Client: My target is an HTH-type transcriptional regulator from Corynebacterium vitaeruminis, possibly just one domain of it.

Target sequence: MMETQTTPTNRHPNPATVTDSPLPAAFSFNEQDEALPLQDLLGLFHALDSQIRIHIIDLLSQRDHYVFELVEILGSSQPLVSQHLRVLKNSGLIDSSRVGRQVTYRLAQPEVLPLIATARNILRSINEQRKEV

Starting minibinder, 79 residues: MTLKEFEEKLAGINLKEASEEEMKEVIQLFFDAVDKDGEDPEKAAEIFEESLAKGGVSAEKKQEFYDVMPEMVFKPDNQ

Predicted structure:
Amino acid sequence: MMETQTTPTNRHPNPATVTDSPLPAAFSFNEQDEALPLQDLLGLFHALDSQIRIHIIDLLSQRDHYVFELVEILGSSQPLVSQHLRVLKNSGLIDSSRVGRQVTYRLAQPEVLPLIATARNILRSINEQRKEV
Amino acid sequence: MTLKEFEEKLAGINLKEASEEEMKEVIQLFFDAVDKDGEDPEKAAEIFEESLAKGGVSAEKKQEFYDVMPEMVFKPDNQ
């Protein structure tokens, strides 16, 4: 696991100092950013809104797979797996190649992995707040 | 296309003797049903599987459908 070491900061969170933190630039949903329309962002999240598709992404993060391997591992029917592969491919997250008469899939956008990891960190924070009853 | 329309269209095709072109048509109907009314891809997949069984499709012919299906997802330029 590669770890980026950040300088540990001892903070009293202060609204006046928040602007100096390493927060990303202001996130905005406006039409002036037409290079990345909101509808395309929603399509990306739709592609991730499936337990099977997250599992496929995890498998492809480890190595490329033939369709038959995914069918066997997932324990799902081939039409269902093929439908999920089509959704992921149409979103641009995975790609395919021919090997003889077989088709393999690969993870085309590995940056989806830190996205999912960040989402899990958010869930951990939410769950820690809920434990404080 | 609705799942009912998909099922009706499959009932009109001689699945056990489908040519490669007819198999591609059936698979495209499946994807169209999922894309358009895609609320229940599991049900669409069940209809596909049940239609093959009701059509008397042999294990070998069923494998032919399954061999064609990944190639249709593969289409590099999508036309």

What is the site like?

Consultant: It centers on a target helix running through Pro79, Gln83 and Arg86, beside strands carrying Arg98 and Val103. The binder's second, third and fourth helices cover it. Every structure, gain, loss and neutral effect here is a computational estimate rather than a measurement.

Client: The binder's Ala33, in helix 2, and Lys75, in a loop, make no steady target contact. How would you describe the impact of Ala33→Leu with Lys75→Glu?

Consultant: Strongly positive, most likely, and both are carried forward. Neither new residue holds the target, though binder Phe30 gains a backbone hydrogen bond to target Gln83. The effect may be indirect, and neither mutation can be credited alone.

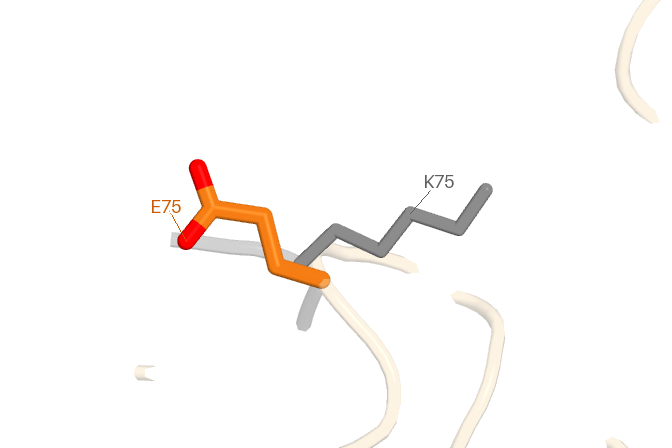
Lys75→Glu, with no target residue near enough to draw; close-ups show old side chains gray, new ones orange and target residues blue. Only one of the repeated predictions is pictured each time, with dashes for its possible hydrogen bonds; the text goes by what most predictions agree on, which may be fewer bonds.

Client: Pro70, in helix 4, rests against target Val67 and Val103. Is the Pro70→Tyr design a poorer binder than the best design so far?

Consultant: No, it is predicted to be equivalent, so proline stays. Tyrosine keeps Val67 and hydrogen-bonds to target Gln78, but losing Val103 and contacts elsewhere may cancel that gain.

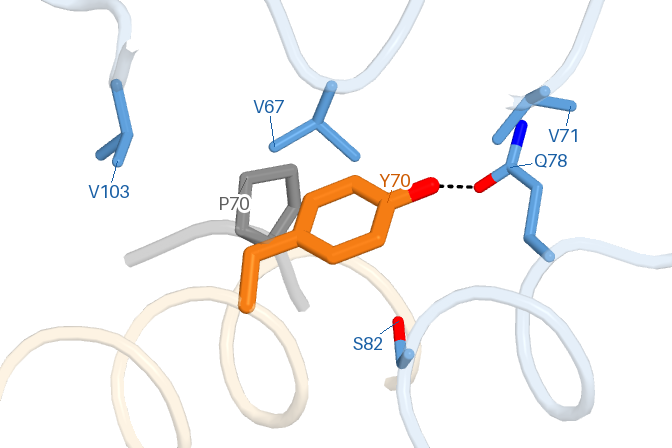
Pro70→Tyr beside target Val67, Gln78 and Val103.

Client: Asp35, in helix 2, forms a salt bridge with target Arg86 and a hydrogen bond with Asn90. Does Asp35→Lys do anything to binding?

Consultant: Yes, it greatly weakens predicted binding. Lysine finds no steady partner, probably because its positive charge is repelled by the arginine.

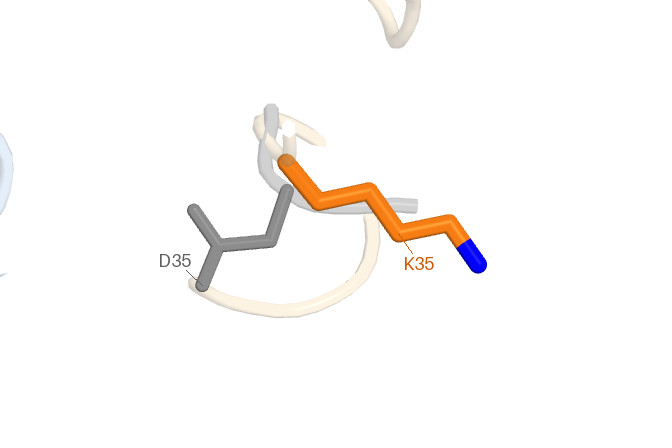
Asp35→Lys, with the old binder laid onto the new pose and no target residue near enough to draw.

Client: Phe31, in helix 2, lies against target Ser82 and Arg86, and Pro70 against the two valines. My colleague thinks Phe31→Asp with Pro70→Ser binds more poorly. Is that true?

Consultant: The predictions agree, by a wide margin. The binder shifts, and Ser70 hydrogen-bonds to target Tyr105. Asp31 pairs with Arg86, but Asp35 loses its own bridge. Trading one bridge for another may leave the lost nonpolar contact uncompensated, though the two mutations cannot be separated.

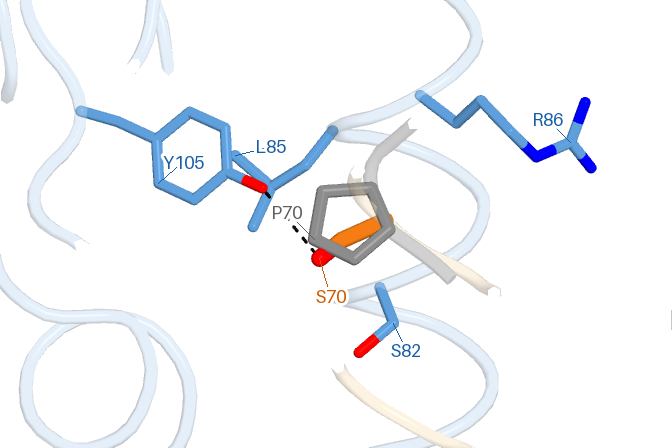
Pro70→Ser near target Ser82 and Tyr105, with the old binder laid onto the new pose.

Client: Imagine a design differing from the best so far only by Phe31→Gln, at that same contact with Ser82 and Arg86. How would its affinity compare?

Consultant: Expect much lower affinity. Glutamine only grazes Arg86, and neighboring Phe30 loses target Pro79. This single mutation suggests that the ring's broad nonpolar face matters.

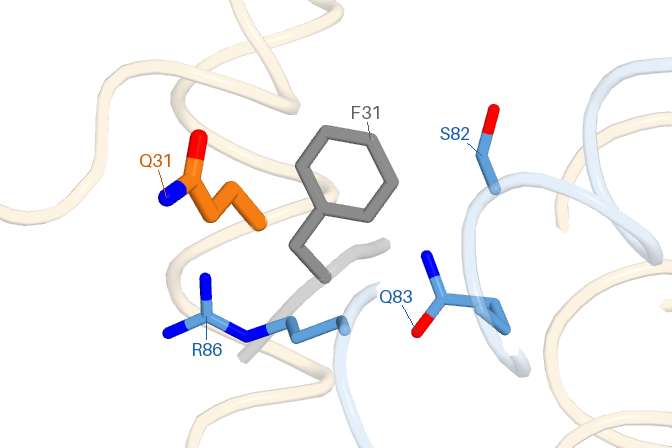
Phe31→Gln with target Ser82, Gln83 and Arg86.

Client: Back to Asp35, the partner of target Arg86 and Asn90. What is the impact of Asp35→Glu?

Consultant: Positive, most likely, and it joins the best design so far. In a shifted pose, glutamate keeps the salt bridge and also lies along target Arg86 and Val87. Its extra methylene plausibly adds contact while preserving the charge.

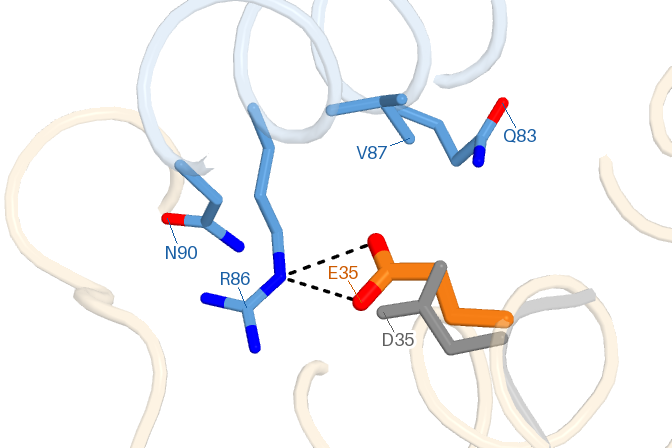
Asp35→Glu near target Arg86, Val87 and Asn90, with the old binder laid onto the new pose.

Client: Phe31 now touches target Gln83 and Arg86, and Pro70 touches Val103. Does Phe31→Val with Pro70→Lys make a poorer binder?

Consultant: Yes, a far poorer one in the predictions. The pose moves, valine reaches only Arg86, and lysine just brushes target Gln78 and Gln102. Valine may be too small to replace the ring, but either mutation could be responsible.

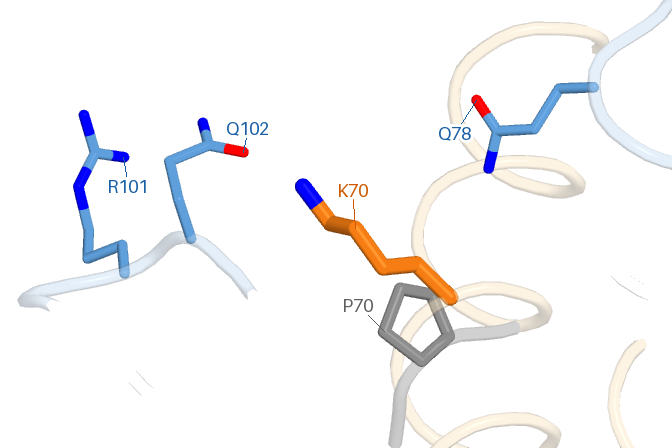
Pro70→Lys near target Gln78, Arg101 and Gln102, with the old binder laid onto the new pose.

Client: Ala45, in helix 3, sits against target Pro79 and Leu80. Does Ala45→Tyr affect binding at all?

Consultant: Yes, modelled binding falls sharply. Tyrosine keeps both contacts and hydrogen-bonds to target Ser77, yet the binder shifts, parting Glu49 from target Pro79 and Met69 from target Ser82. The ring is probably too bulky for this close approach.

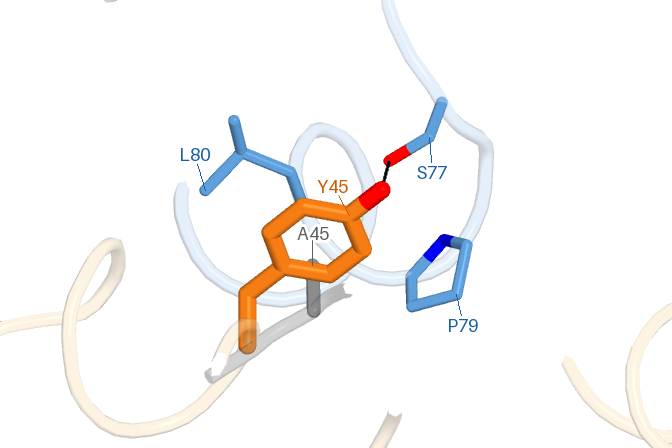
Ala45→Tyr with target Ser77, Pro79 and Leu80.

Client: Phe30, in helix 2, covers target Pro79 and Gln83. My colleague suspects Phe30→Trp binds more poorly. What is your opinion?

Consultant: Yes, it is predicted to be much weaker. No reliable bound arrangement emerges, so there are no contacts to interpret. Perhaps the larger ring does not fit.

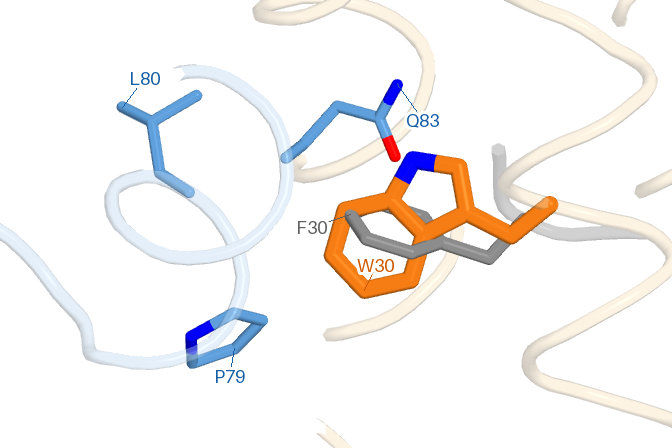
Phe30→Trp with target Pro79, Leu80 and Gln83.

Client: In helix 4, Tyr66 contacts target Gln78 and Pro79, while Met69 contacts Pro79 and Ser82. How would affinity compare with Tyr66→Ser and Met69→Val together?

Consultant: Computed affinity is far lower. Serine keeps only Gln78, valine hardly reaches its partners, and helix 3 loses contacts as the binder shifts. Shortening both side chains probably opens the enclosure around Pro79, though each one's share is unknown.

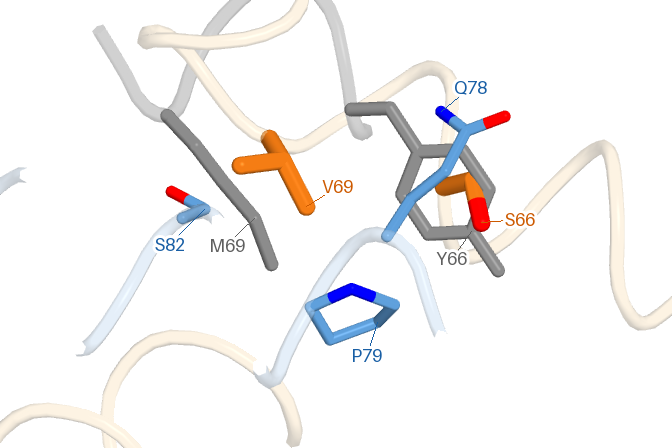
Tyr66→Ser and Met69→Val with target Gln78, Pro79 and Ser82.

Client: Glu42, in helix 3, leans on target Leu80. How would you describe the impact of Glu42→Asp?

Consultant: Negligible, most likely, so glutamate stays. The shorter aspartate only skims Leu80, suggesting that this contact contributes little.

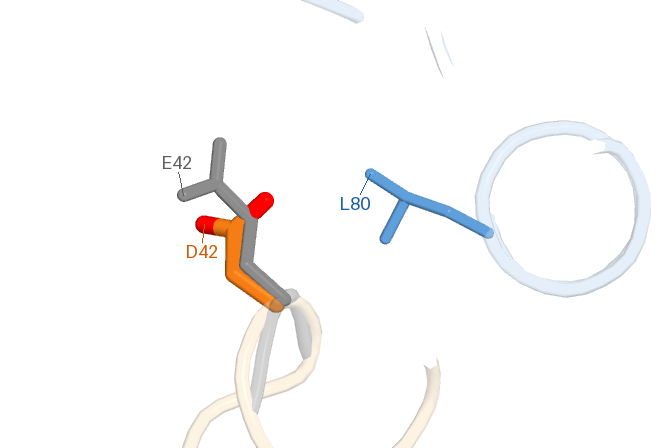
Glu42→Asp beside target Leu80.

Client: Glu35 bridges to target Arg86 and touches Val87. Is the Glu35→Arg design a poorer binder?

Consultant: Yes, it is expected to be far poorer. The pose shifts and the new arginine has no lasting target contact. As with lysine, a positive charge facing Arg86 is the likely trouble.

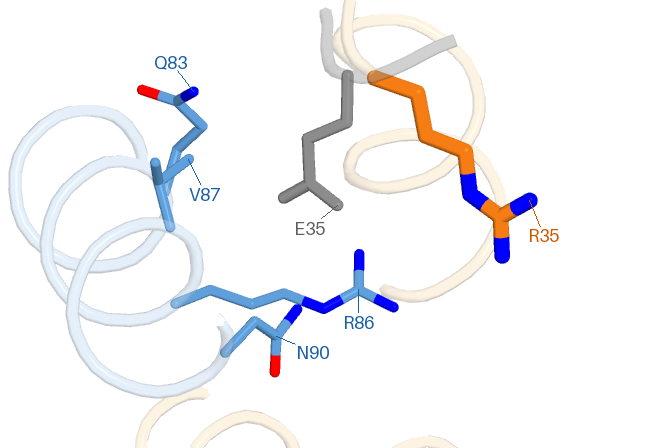
Glu35→Arg with target Arg86, Val87 and Asn90.

Client: Pro70 still rests on target Val103. Does Pro70→Asn do anything to binding?

Consultant: Yes, it strengthens predicted binding and is carried forward. Asparagine touches target Val67 and hydrogen-bonds to Gln78, while binder Val73 settles against target Ser82, Leu85 and Arg86. Tyrosine made that hydrogen bond without benefit in an earlier design, so the compact side chain may also help by letting helix 4 sit closer.

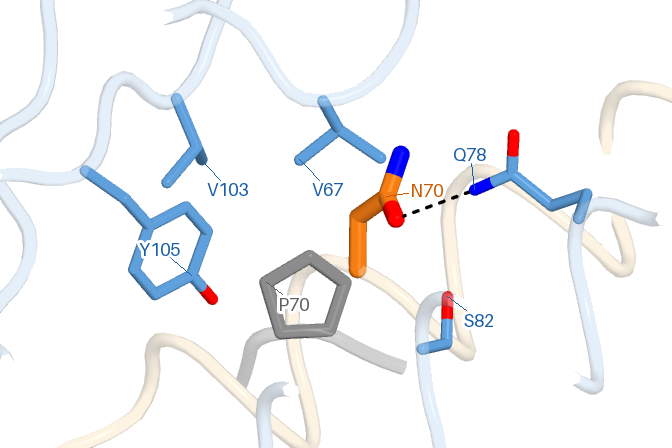
Pro70→Asn with target Val67, Gln78 and Val103.

Client: Phe74, in helix 4, lies across target Ser96, Ser97, Arg98 and Val103, with a backbone hydrogen bond to Lys89. Is my colleague right that Phe74→Asp binds more poorly?

Consultant: No, predicted binding is comparable, and phenylalanine stays. Aspartate keeps the backbone bond and Val103, hydrogen-bonds to Ser96 and pairs with Arg98, while binder Glu71 loses its bridge to that arginine. The gains and losses seem to balance.

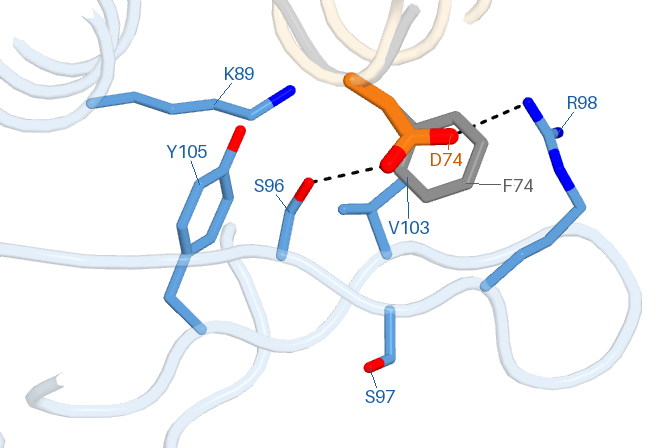
Phe74→Asp with target Lys89, Ser96, Arg98 and Val103.

Client: Phe48, in helix 3, touches target Pro79. Imagine only Phe48→Tyr differs from the best design so far. How would affinity compare?

Consultant: Roughly unchanged in the predictions, so it is not adopted. The ring still meets Pro79, although binder Tyr66 no longer does, and the hydroxyl finds no target partner.

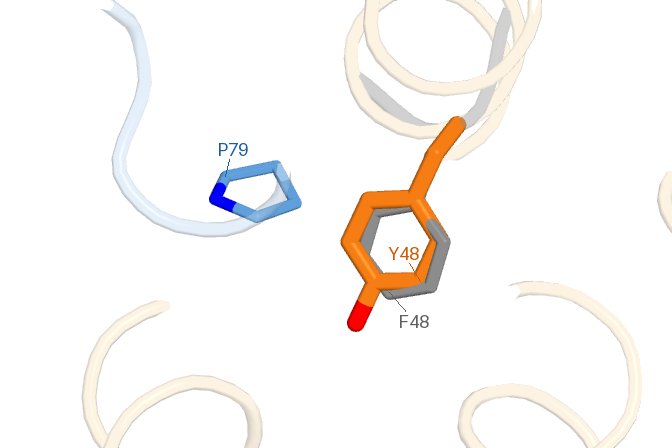
Phe48→Tyr beside target Pro79.

Client: Return to Phe74, on the target's strands and bonded to Lys89. What is the impact of Phe74→Leu?

Consultant: Probably negligible, and again phenylalanine stays. Leucine retains Ser96 and Ser97 but gives up Arg98 and Val103. All three side chains preserve the backbone bond to Lys89, which may explain the tolerance.

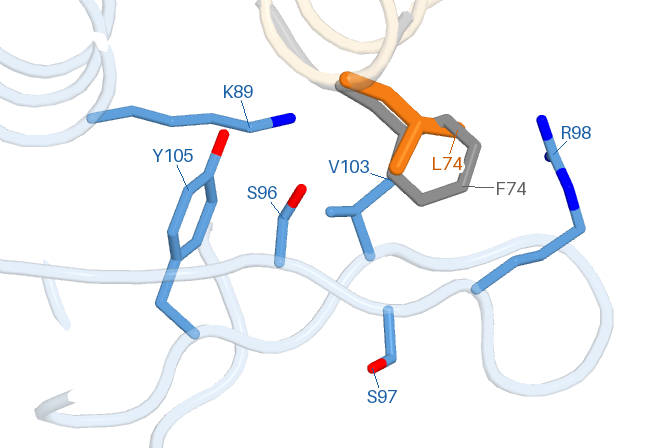
Phe74→Leu with target Lys89, Ser96 and Ser97.

Client: Phe31 lies against target Gln83 and Arg86, while Pro41, in helix 3, just grazes Leu80, Gln83 and His84. Does Phe31→Asn with Pro41→Gln make a poorer binder?

Consultant: Yes, far poorer by prediction. Gln41 remains marginal, Asn31 touches only Arg86, and Glu35 loses its salt bridge. Removing the ring is the likelier cause, given Phe31→Gln, but Pro41→Gln may contribute.

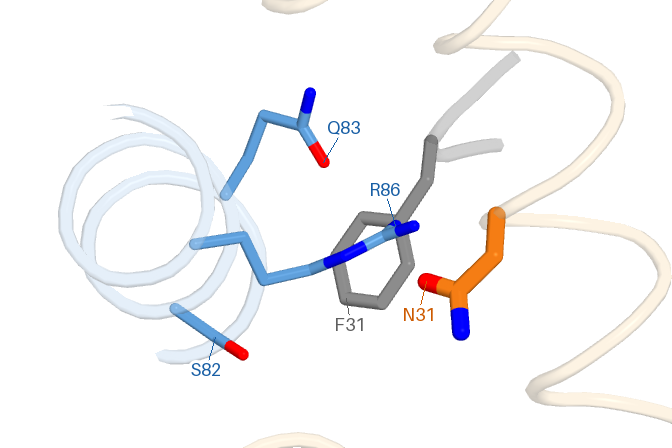
Phe31→Asn with target Ser82, Gln83 and Arg86.

Client: Which design is best overall?

Consultant: The one combining Ala33→Leu, Lys75→Glu, Asp35→Glu and Pro70→Asn. It is predicted to bind far better than the start, with a confidently modelled interface.

Its sequence: MTLKEFEEKLAGINLKEASEEEMKEVIQLFFDLVEKDGEDPEKAAEIFEESLAKGGVSAEKKQEFYDVMNEMVFEPDNQ

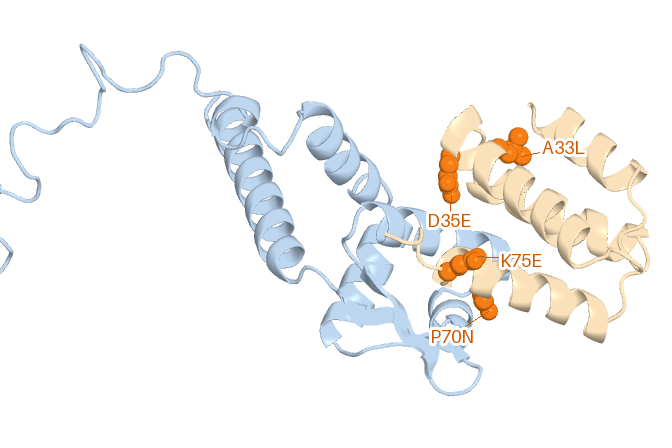
The final complex, with the target pale blue, the binder pale orange and side chains differing from the start as orange spheres.

Client: What does this target want from a binder?

Consultant: The predictions favor a snug, largely nonpolar cover over target Pro79 and Gln83: phenylalanine at binder positions 30 and 31, a small residue at 45, and large side chains such as Tyr66 and Met69, judged only as a pair. Position 35 needs an acid facing target Arg86, preferably glutamate, and 70 does best with asparagine reaching target Gln78. Leu33 and Glu75 help as a pair for unclear reasons, while 42, 48 and 74 tolerate the mutations tried. The predictions argue against positive charge at 35, extra bulk at 30 or 45, and losing the ring at 31.